The binder covers a surface built mostly from loops, with a few strand residues and a small piece of helix, on one domain of the bovine cation-independent mannose-6-phosphate receptor.

Target sequence: LLCGVSDGKQRFDLSALARHSELEQNWEAVDGSQREAEKKHFFINICHRVLQTGQARGCPEDAAVCAVDKNGSKNLGRFISSPTREKGNIQLSYSDGDECGGGQKIITNITLMCKPGDLESAPVLTTSRADGCFYEFEWRTAAACVL

The binder is an antibody Fv with a heavy chain (HC) and a light chain (LC), each numbered sequentially rather than by an antibody scheme.

Starting sequence: VH: QVQLVQSGAEVKKPGASVKVSCKAFGYTFTDYYLHWVRQAPGQGLEWVGWINPNSGRTNYAQKFKGRVTMTRDTSISTAYMELSRLRSDDTAVYYCARDEGYSYGFFDYWGQGTMVTVSS VL: DIQMTQSPSSVSASVGDRVTIACRASQSISSYLNWYQQRPGKAPQLLIYAASSLQSGVPSRFSGSGSGTDFTLTINSLQPEDFATYYCQQSYRIPYTFGGGTKLEIK

Here is the predicted structure of the unmutated complex.
């Protein structure tokens, strides 16, 4: 698997966003507009499984995105596909997550958009499908800019 | 050092109510869920419910819904469990226990327990 | 509700022995399985969380394993302070439920 993409003219490398060491932190997002009962926390890694630290300790071992609430954690997708080039952006699709009904498994897409000079931004949840089977994040970052 | 200190033993008659307190020390009270767990004499452990001290939101095991109320006072870092219409089979030690947060429902610190005896 | 079945209900052992305690869930709970030790007259104390993670301050002679429905607590080289009752507890779904307990007694 690659942590980058090339379209023959331009080359992209997401490796700066990967977190490998227990001394680092997963990327995080919170769904503050979620159902009135509970906030859901998302722990995200790039091209790597989430780190098993802090509130992510219960995350499934192979999850690249993990949702956590007071009742436990869920695998929202694994890093099993390389990033792709999508209409000027980079898409990372994490699939083969936990079962979510009807024989389906959870998929999470992250759309990374070039924002020069900004490596300190965070992913933002933009879609949480009502059946619980699909999540989408957008992330404006310098890591998504051409090399 | 994290500590949960509970109120003293209670003796009650059937039909009465009891309110047990649990005061938290050594951590930010509103950052952790508190659970109540009971243990009848010589028996195992039974989960009663939880409270989110930040919001006051609660969730109760079905067998206690309608008879249990969990509350808190954040100004004194104290949680309360009130059980009404007591029966003899409510005789138990009642524990409060801290949930380590969002990842798991595991109870890393427990109060010392409060014996509630229900007898006629 | 998820039922937790613990076995054995009691075990007699000597200092230095290895003891294994089993816990089975009525449905998969992934790794949301915790182990507690309770000494007579005392509150339970957390030993293992997430099936296999050792709580801070717990001796390395304690270990946990398993996932899904079948879980094991192992105590290597029993010490005098290990004679207590042990409970498993699932945290996969409310109501959180406990096993019936395993009383570990000195032979």
């Amino acid at each position: 698997l690659l942590c980058g993409v090339s379209d023959g003219k331009q080359r992209f490398d997401l490796s700066a966003l990967a977190r490998h060491s227990e001394l680092e932190q997963n990327w995080e997002a919170v769904d503050g507009s979620q159902r009135e009962a509970e906030k859901k926390h998302f722990f995200i890694n790039i091209c790597h499984r989430v780190l098993q630290t802090g509130q992510a300790r219960g995350c499934p071992e192979d999850a690249a995105v993990c949702a956590v609430d007071k009742n436990g954690s869920k695998n929202l997708g694994r890093f099993i596909s390389s990033p792709t080039r999508e209409k000027g952006n980079i898409q990372l699709s994490y699939s083969d997550g936990d079962e979510c009904g009807g024989g389906q498994k959870i998929i999470t897409n992250i759309t990374l958009m070039c924002k020069p000079g900004d490596l300190e931004s965070a992913p933002v949840l933009t879609t949480s499908r009502a059946d619980g089977c699909f999540y989408e994040f957008e992330w404006r970052t310098a890591a998504a800019c051409v090399l | 050092q994290v500590q949960l200190v509970q109120s003293g033993a209670e003796v009650k008659k059937p039909g009465a109510s009891v309110k047990v307190s649990c005061k938290a020390f050594g951590y930010t009270f509103t950052d952790y869920y508190l659970h109540w767990v009971r243990q009848a004499p010589g028996q195992g452990l039974e989960w009663v419910g939880w409270i989110n001290p930040n919001s006051g939101r609660t969730n109760y095991a079905q067998k206690f819904k309608g008879r249990v109320t969990m509350t808190r006072d954040t100004s004194i870092s104290t949680a309360y469990m009130e059980l009404s219409r007591l029966r003899s089979d409510d005789t138990a030690v009642y524990y409060c226990a801290r949930d380590e947060g969002y990842s798991y429902g595991f109870f890393d610190y427990w109060g010392q327990g409060t014996m509630v005896t229900v007898s006629s | 509700d998820i039922q937790m079945t613990q076995s054995p209900s009691s075990v007699s052992a000597s200092v230095g022995d290895r003891v294994t305690i089993a816990c089975r869930a009525s449905q998969s709970i992934s790794s949301y399985l915790n182990w507690y030790q309770q000494r007579p007259g005392k509150a339970p104390q957390l030993l293992i969380y997430a099936a296999s993670s050792l709580q801070s301050g717990v001796p390395s002679r304690f270990s946990g394993s398993g996932s899904g429905t079948d879980f094991t607590l192992t105590i290597n080289s029993l010490q005098p302070e290990d004679f207590a009752t042990y409970y498993c507890q699932q945290s996969y779904r409310i109501p959180y439920t406990f096993g019936g307990g395993t009383k570990l007694e000195i032979k």

Every structure and binding effect described here is a computational prediction, not a measurement. Each trial is compared with the parent sequence, the best design so far. Initially this is the starting Fv, which cannot be placed on the target with confidence.

Trial 1, HC Y104→Q + LC Y32→A, is predicted to make no difference. Removing these aromatic rings from CDR-H3 and CDR-L1 leaves the placement as uncertain as before, so there are no reliable contacts to compare. The parent sequence stands.

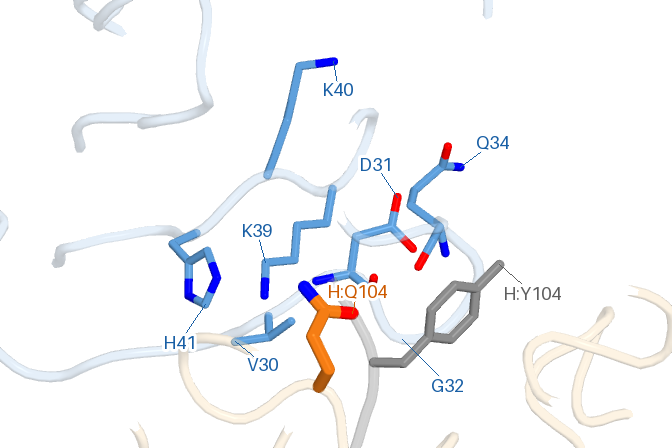
HC Y104→Q near target Q34, K39 and H41, with the old binder overlaid on the new pose, the old side chain gray, the new one orange and target residues blue. Dashes in these pictures mark polar contacts in a single prediction; the description keeps to bonds found in a majority of the models.

Trial 2 makes HC R57→G + HC Y102→W, again with no predicted change. Losing a positive charge in CDR-H2 while enlarging a ring in CDR-H3 yields no dependable complex, and neither substitution is kept.

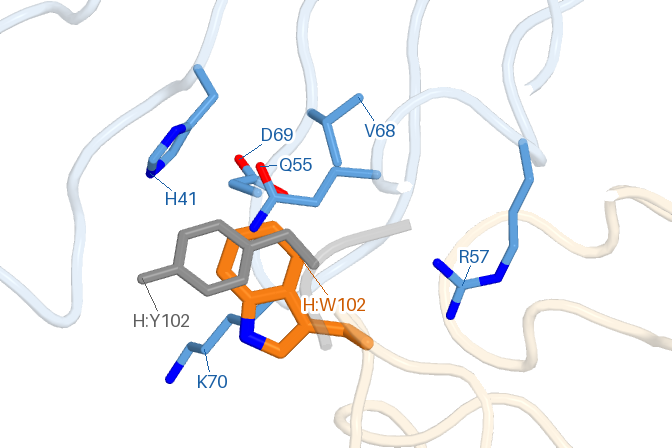
HC Y102→W beside target H41, Q55, R57 and V68.

In trial 3, HC D99→E + LC I94→F is predicted to be strongly advantageous. The Fv now has a defined pose, in which HC E99 forms a salt bridge with target R57 and LC F94 lies against the same arginine. Glutamate reaches one methylene farther than aspartate, and a phenyl ring offers arginine a flat face that isoleucine lacks. Either could explain the gain, and this trial cannot separate them. Both enter the parent sequence.

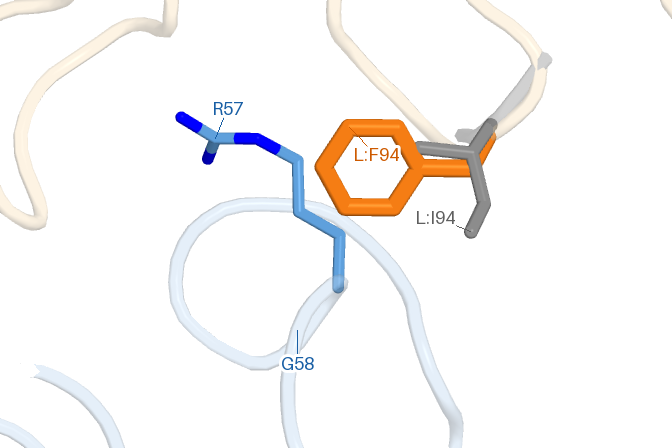
LC I94→F near target R57 and G58, with the old binder overlaid on the new pose.

Trial 4, LC Y92→W + LC F94→I, is predicted to be tolerated, with no real gain. LC W92 keeps the packing on target T53 and G54 and the main-chain hydrogen bond to G54, but loses tyrosine's bond to the E22 backbone. LC I94 only grazes target R57, and LC Y32 loses its bond to the target Q55 backbone. New contacts may compensate: HC T30 and D31 bond to target N71, and HC W50 meets target G58. The parent sequence is retained.

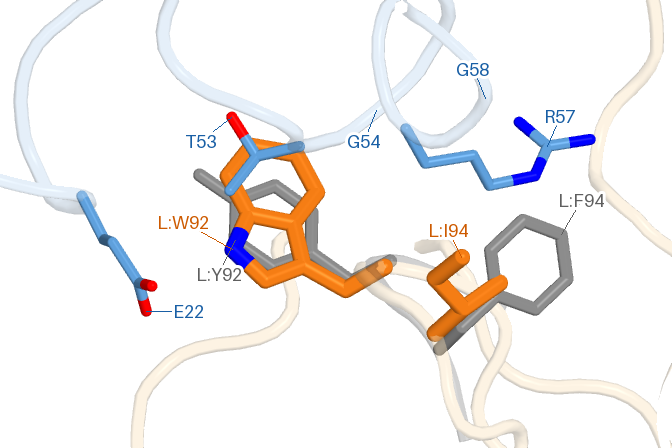
LC Y92→W + LC F94→I beside target E22, T53, G54 and R57.

For trial 5, HC E99→W + HC Y102→H, the predicted effect is severely damaging, and the pair is discarded. HC E99 had paired with target R57 and HC Y102 had rested on target V68; now no reliable pose remains. Tryptophan cannot form that salt bridge, a plausible cause, though the smaller histidine may contribute.

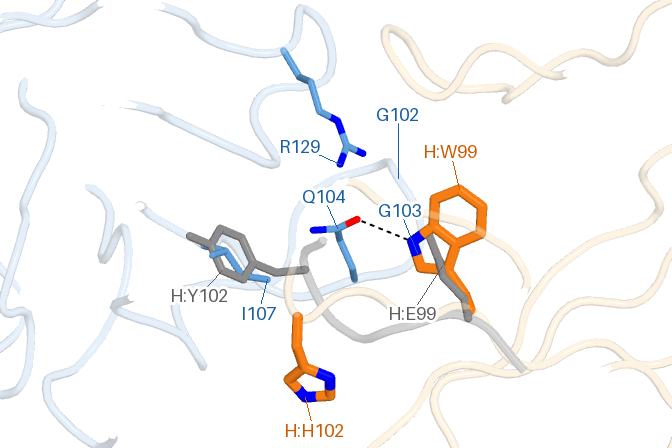
HC E99→W + HC Y102→H near target Q104, I107 and R129, with the old binder overlaid on the new pose.

Trial 6 combines HC R57→G + HC E99→D + LC F94→I and is predicted to be very damaging. HC R57 has no persistent contact in the parent, but the other substitutions undo trial 3, and the placement becomes uncertain again. Since LC I94 was tolerated in trial 4, the shortened acid is a reasonable suspect, although it is not tested alone. None is kept.

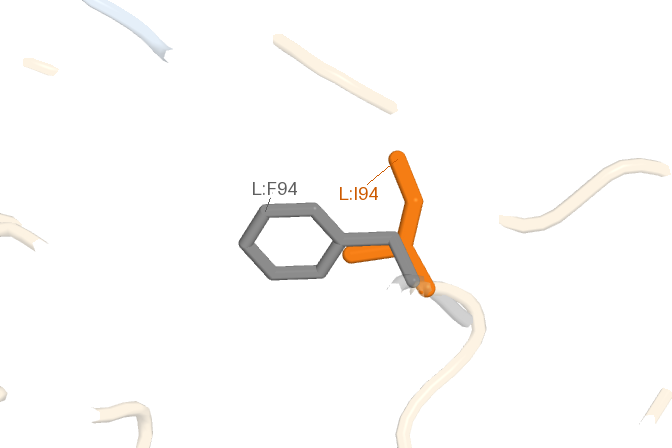
LC F94→I, with the old binder overlaid on the new pose and no target residue near enough to draw.

In trial 7, HC K65→Q + LC R93→K is predicted to be advantageous. Framework position HC 65 makes no lasting target contact with either side chain, while LC K93 reproduces arginine's packing and salt bridge with target E22. The contacts therefore do not explain the gain. Both substitutions are carried forward.

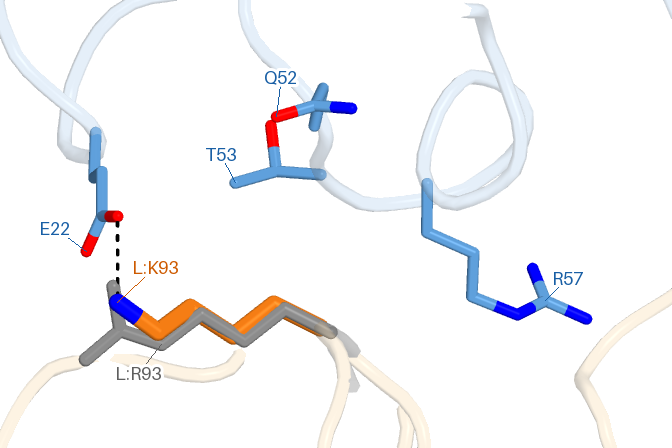
LC R93→K beside target E22, Q52, T53 and R57.

Trial 8 tests LC S30→Y, which is predicted to be highly damaging. The serine has no steady hold on the target, yet with tyrosine the whole pose becomes unreliable. No lost serine contact accounts for this, and the substitution is dropped.

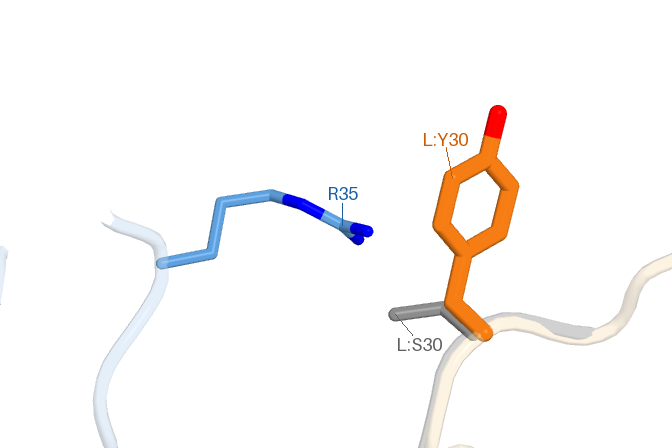
LC S30→Y near target R35, with the old binder overlaid on the new pose.

Trial 9, HC N59→R + LC F94→I, is predicted to be severely damaging. HC N59 had no stable contact, LC F94 lay against target R57, and the variant cannot be placed confidently. Removing the ring while adding positive charge near a target arginine may be unfavorable, but trial 4 shows that isoleucine is not always costly. The parent sequence stays.

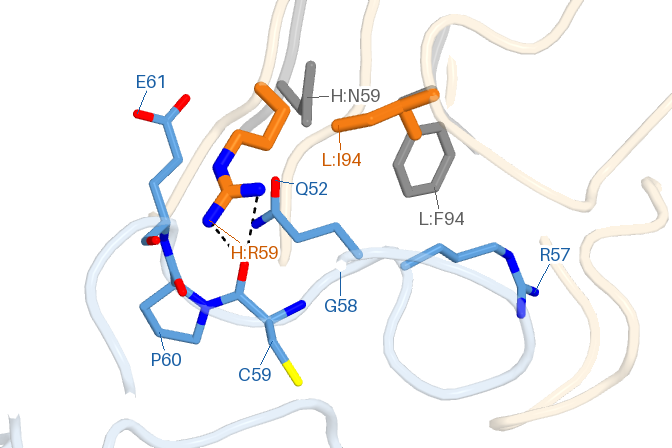
HC N59→R + LC F94→I near target Q52, R57, G58 and E61.

The substitution in trial 10, LC S28→Y, is predicted to be probably damaging. Tyrosine packs against target L23, which serine only brushes. Elsewhere, HC N54 gains a hydrogen bond to target N71, HC Y102 meets target F43 and LC F94 meets target G58, but LC Y32 loses its bond to the target Q55 backbone. That loss may outweigh the additions, and serine remains.

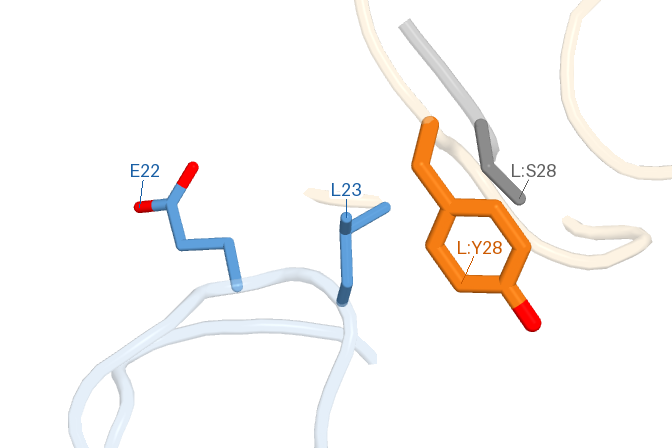
LC S28→Y beside target E22 and L23.

Trial 11 makes HC D31→W, and the prediction is that it is probably damaging. Aspartate lightly touches target K70 and N71, whereas tryptophan merely skims N71. HC Y102 gains contacts with target R57 and G58, but trading an acid near a lysine for a large, poorly buried ring may cost more. The substitution is not adopted.

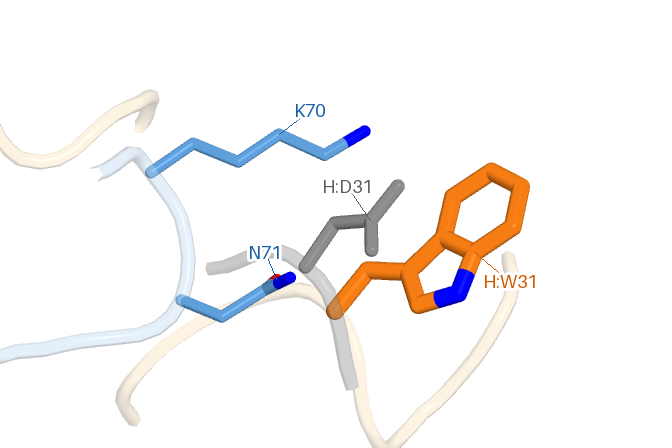
HC D31→W beside target K70 and N71.

In trial 12, HC G101→W is predicted to be advantageous. Glycine makes no consistent contact, while the indole lies across target V68, D69 and K70. This single substitution probably helps by covering previously unused surface, including the valine and the aliphatic part of the lysine. Unlike the tryptophan of trial 11, this one finds a place to rest, and it joins the parent sequence.

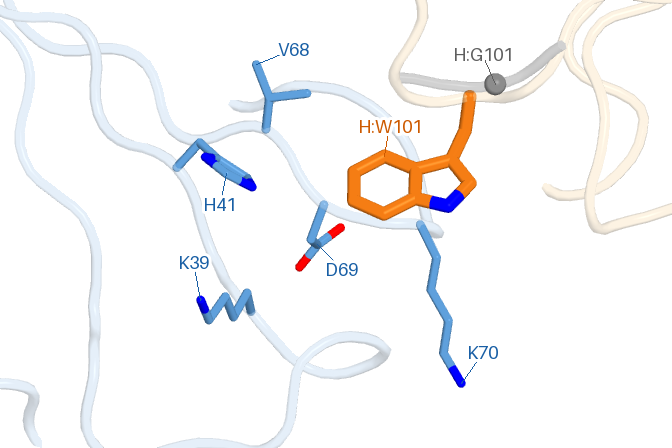
HC G101→W beside target H41, V68, D69 and K70.

Trial 13, HC G105→S + LC F94→Q, is predicted to be strongly damaging. Both positions border target R57, the glycine loosely and the phenylalanine through packing, and no trustworthy pose survives their replacement. Serine may crowd the arginine, or glutamine may be a poor substitute for the ring. Neither is kept.

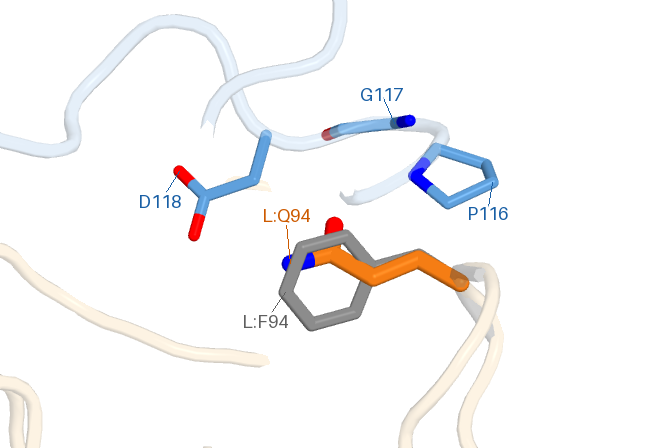
LC F94→Q near target P116, G117 and D118, with the old binder overlaid on the new pose.

Trial 14 repeats LC S28→Y, which is now predicted to be slightly advantageous and is carried forward. As in trial 10, a glancing contact with target L23 becomes proper packing. The parent sequences of the two trials differ only by HC G101→W, so the value of this tyrosine appears to depend on the rest of the interface.

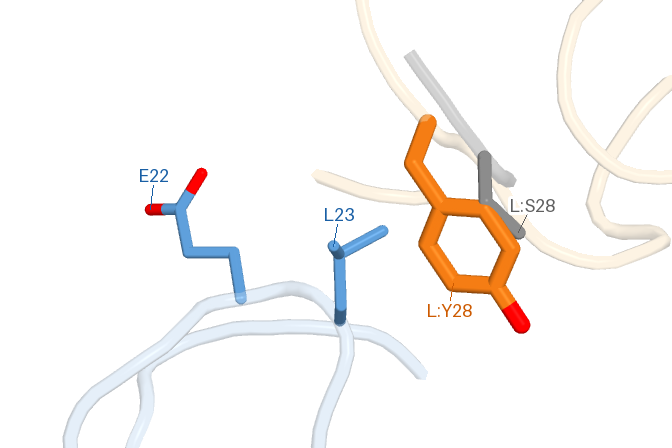
LC S28→Y with target E22 and L23.

For trial 15, HC N54→Y + HC W101→K + LC Y32→S, the predicted effect is very damaging. In the parent, HC N54 hydrogen-bonds to target N71, HC W101 covers target H41 and V68 to K70, and LC Y32 packs against target G54 and Q55 while bonding to Q55. The variant has no well-defined pose and is discarded. Each substitution removes a contacting side chain, so the blame cannot be apportioned.

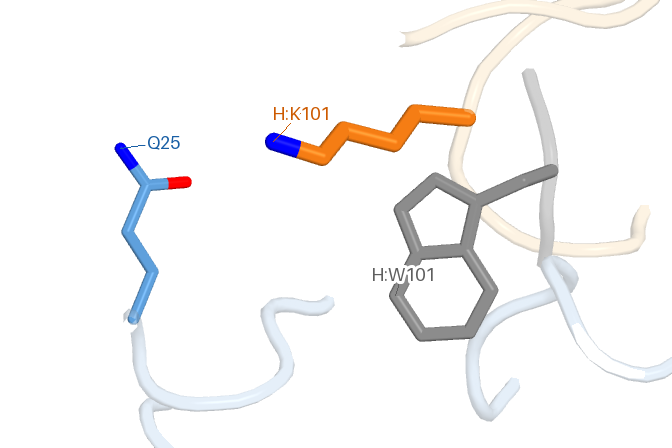
HC W101→K near target Q25, with the old binder overlaid on the new pose.

Trial 16, HC N59→R + LC S31→N + LC Y92→W, is predicted to be tolerated. HC R59 gains only glancing contacts with target Q52, R57 and G58, and LC 31 stays unengaged. LC W92 again holds target T53 and G54 but gives up the bond to the E22 backbone, while LC Y28 gains packing on that glutamate. These small exchanges seem to cancel, leaving the parent sequence in place.

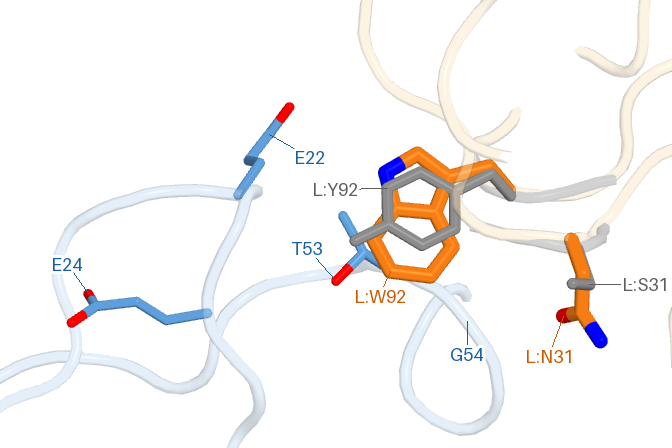
LC S31→N + LC Y92→W near target E22, E24, T53 and G54.

In trial 17, HC L34→M + LC S30→R + LC Y92→W is predicted to be tolerated without benefit, and is not retained. HC 34 remains out of steady contact, LC R30 just reaches target Q25, and LC W92 behaves as before. HC N54 and LC Y28 gain packing on target N71 and E22, respectively. Possibly offsetting this, HC E100 approaches the like-charged target E36, LC Y32 loses its bond to the target Q55 backbone, and LC K93 no longer packs against target E22.

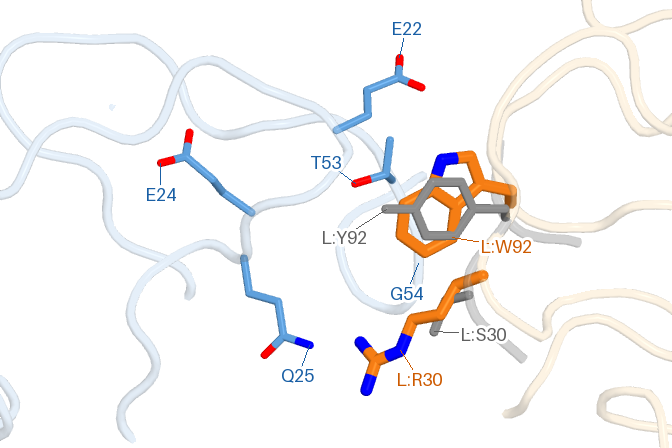
LC S30→R + LC Y92→W near target E22, Q25, T53 and G54.

Trial 18 makes HC N59→R + HC Y109→S + LC S30→Y, a set predicted to be tolerated but no better than the parent sequence, which stands. None of the old residues makes steady contact, nor does HC S109. HC R59 bonds to the target C59 backbone, while LC Y30 bonds to the target L23 backbone and rests on Q25. HC N54 trades its bond to target N71 for packing there and a bond to the K70 backbone, and HC R57 meets target P60. More contacts thus need not improve a design. LC Y30 was highly damaging in trial 8, so its effect also appears to depend on context.

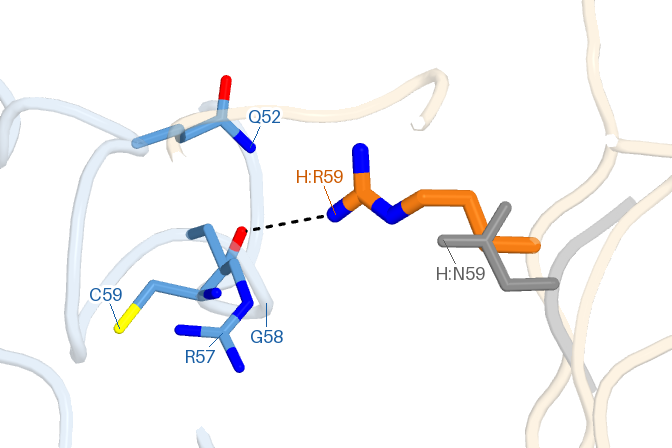
HC N59→R beside target Q52, R57, G58 and C59.

The best design is that of trial 14, predicted to bind far better than the start. It carries HC K65→Q + HC D99→E + HC G101→W + LC S28→Y + LC R93→K + LC I94→F.

Final sequence: VH: QVQLVQSGAEVKKPGASVKVSCKAFGYTFTDYYLHWVRQAPGQGLEWVGWINPNSGRTNYAQKFQGRVTMTRDTSISTAYMELSRLRSDDTAVYYCAREEWYSYGFFDYWGQGTMVTVSS VL: DIQMTQSPSSVSASVGDRVTIACRASQYISSYLNWYQQRPGKAPQLLIYAASSLQSGVPSRFSGSGSGTDFTLTINSLQPEDFATYYCQQSYKFPYTFGGGTKLEIK

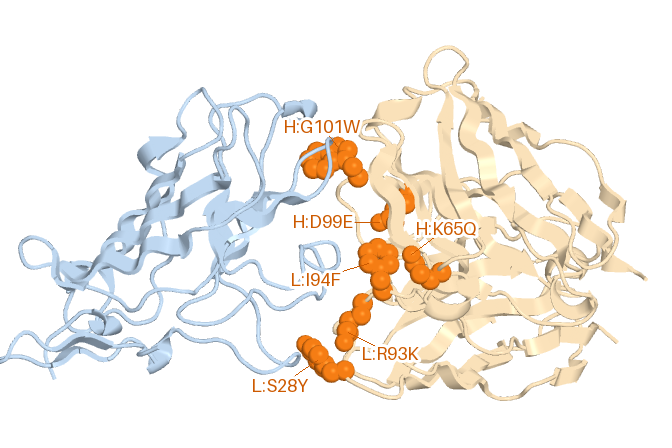
The whole final complex, with the target pale blue, the binder pale orange and side chains that differ from the start as orange spheres.

The predictions favor a binder that surrounds target R57 with a long acid at HC 99, aromatic rings at LC 94 and LC 96, and backbone hydrogen bonds from HC S103 and LC S91. The neighboring target patch of H41 and V68 to K70 suits tryptophan at HC 101, with HC Y102 also engaging H41. Tyrosines at LC 32 and LC 92 hold the target loop from T53 to Q55, although tryptophan is tolerated at LC 92. At one edge, target E22 pairs with a positive residue at LC 93 and with LC Q27, and target L23 offers a small, context-dependent gain to tyrosine at LC 28. At the other, the polar HC N52, N54 and R57 supply hydrogen bonds around target N71 and S73.

The predictions disfavor combinations that shorten or remove the HC 99 acid or strip the rings from HC 101 and LC 32, and most that replace LC F94. They also give little reason to add bulk where it only skims the target, as at HC 31. Peripheral substitutions at LC 28 and LC 30 are best judged afresh in each parent sequence.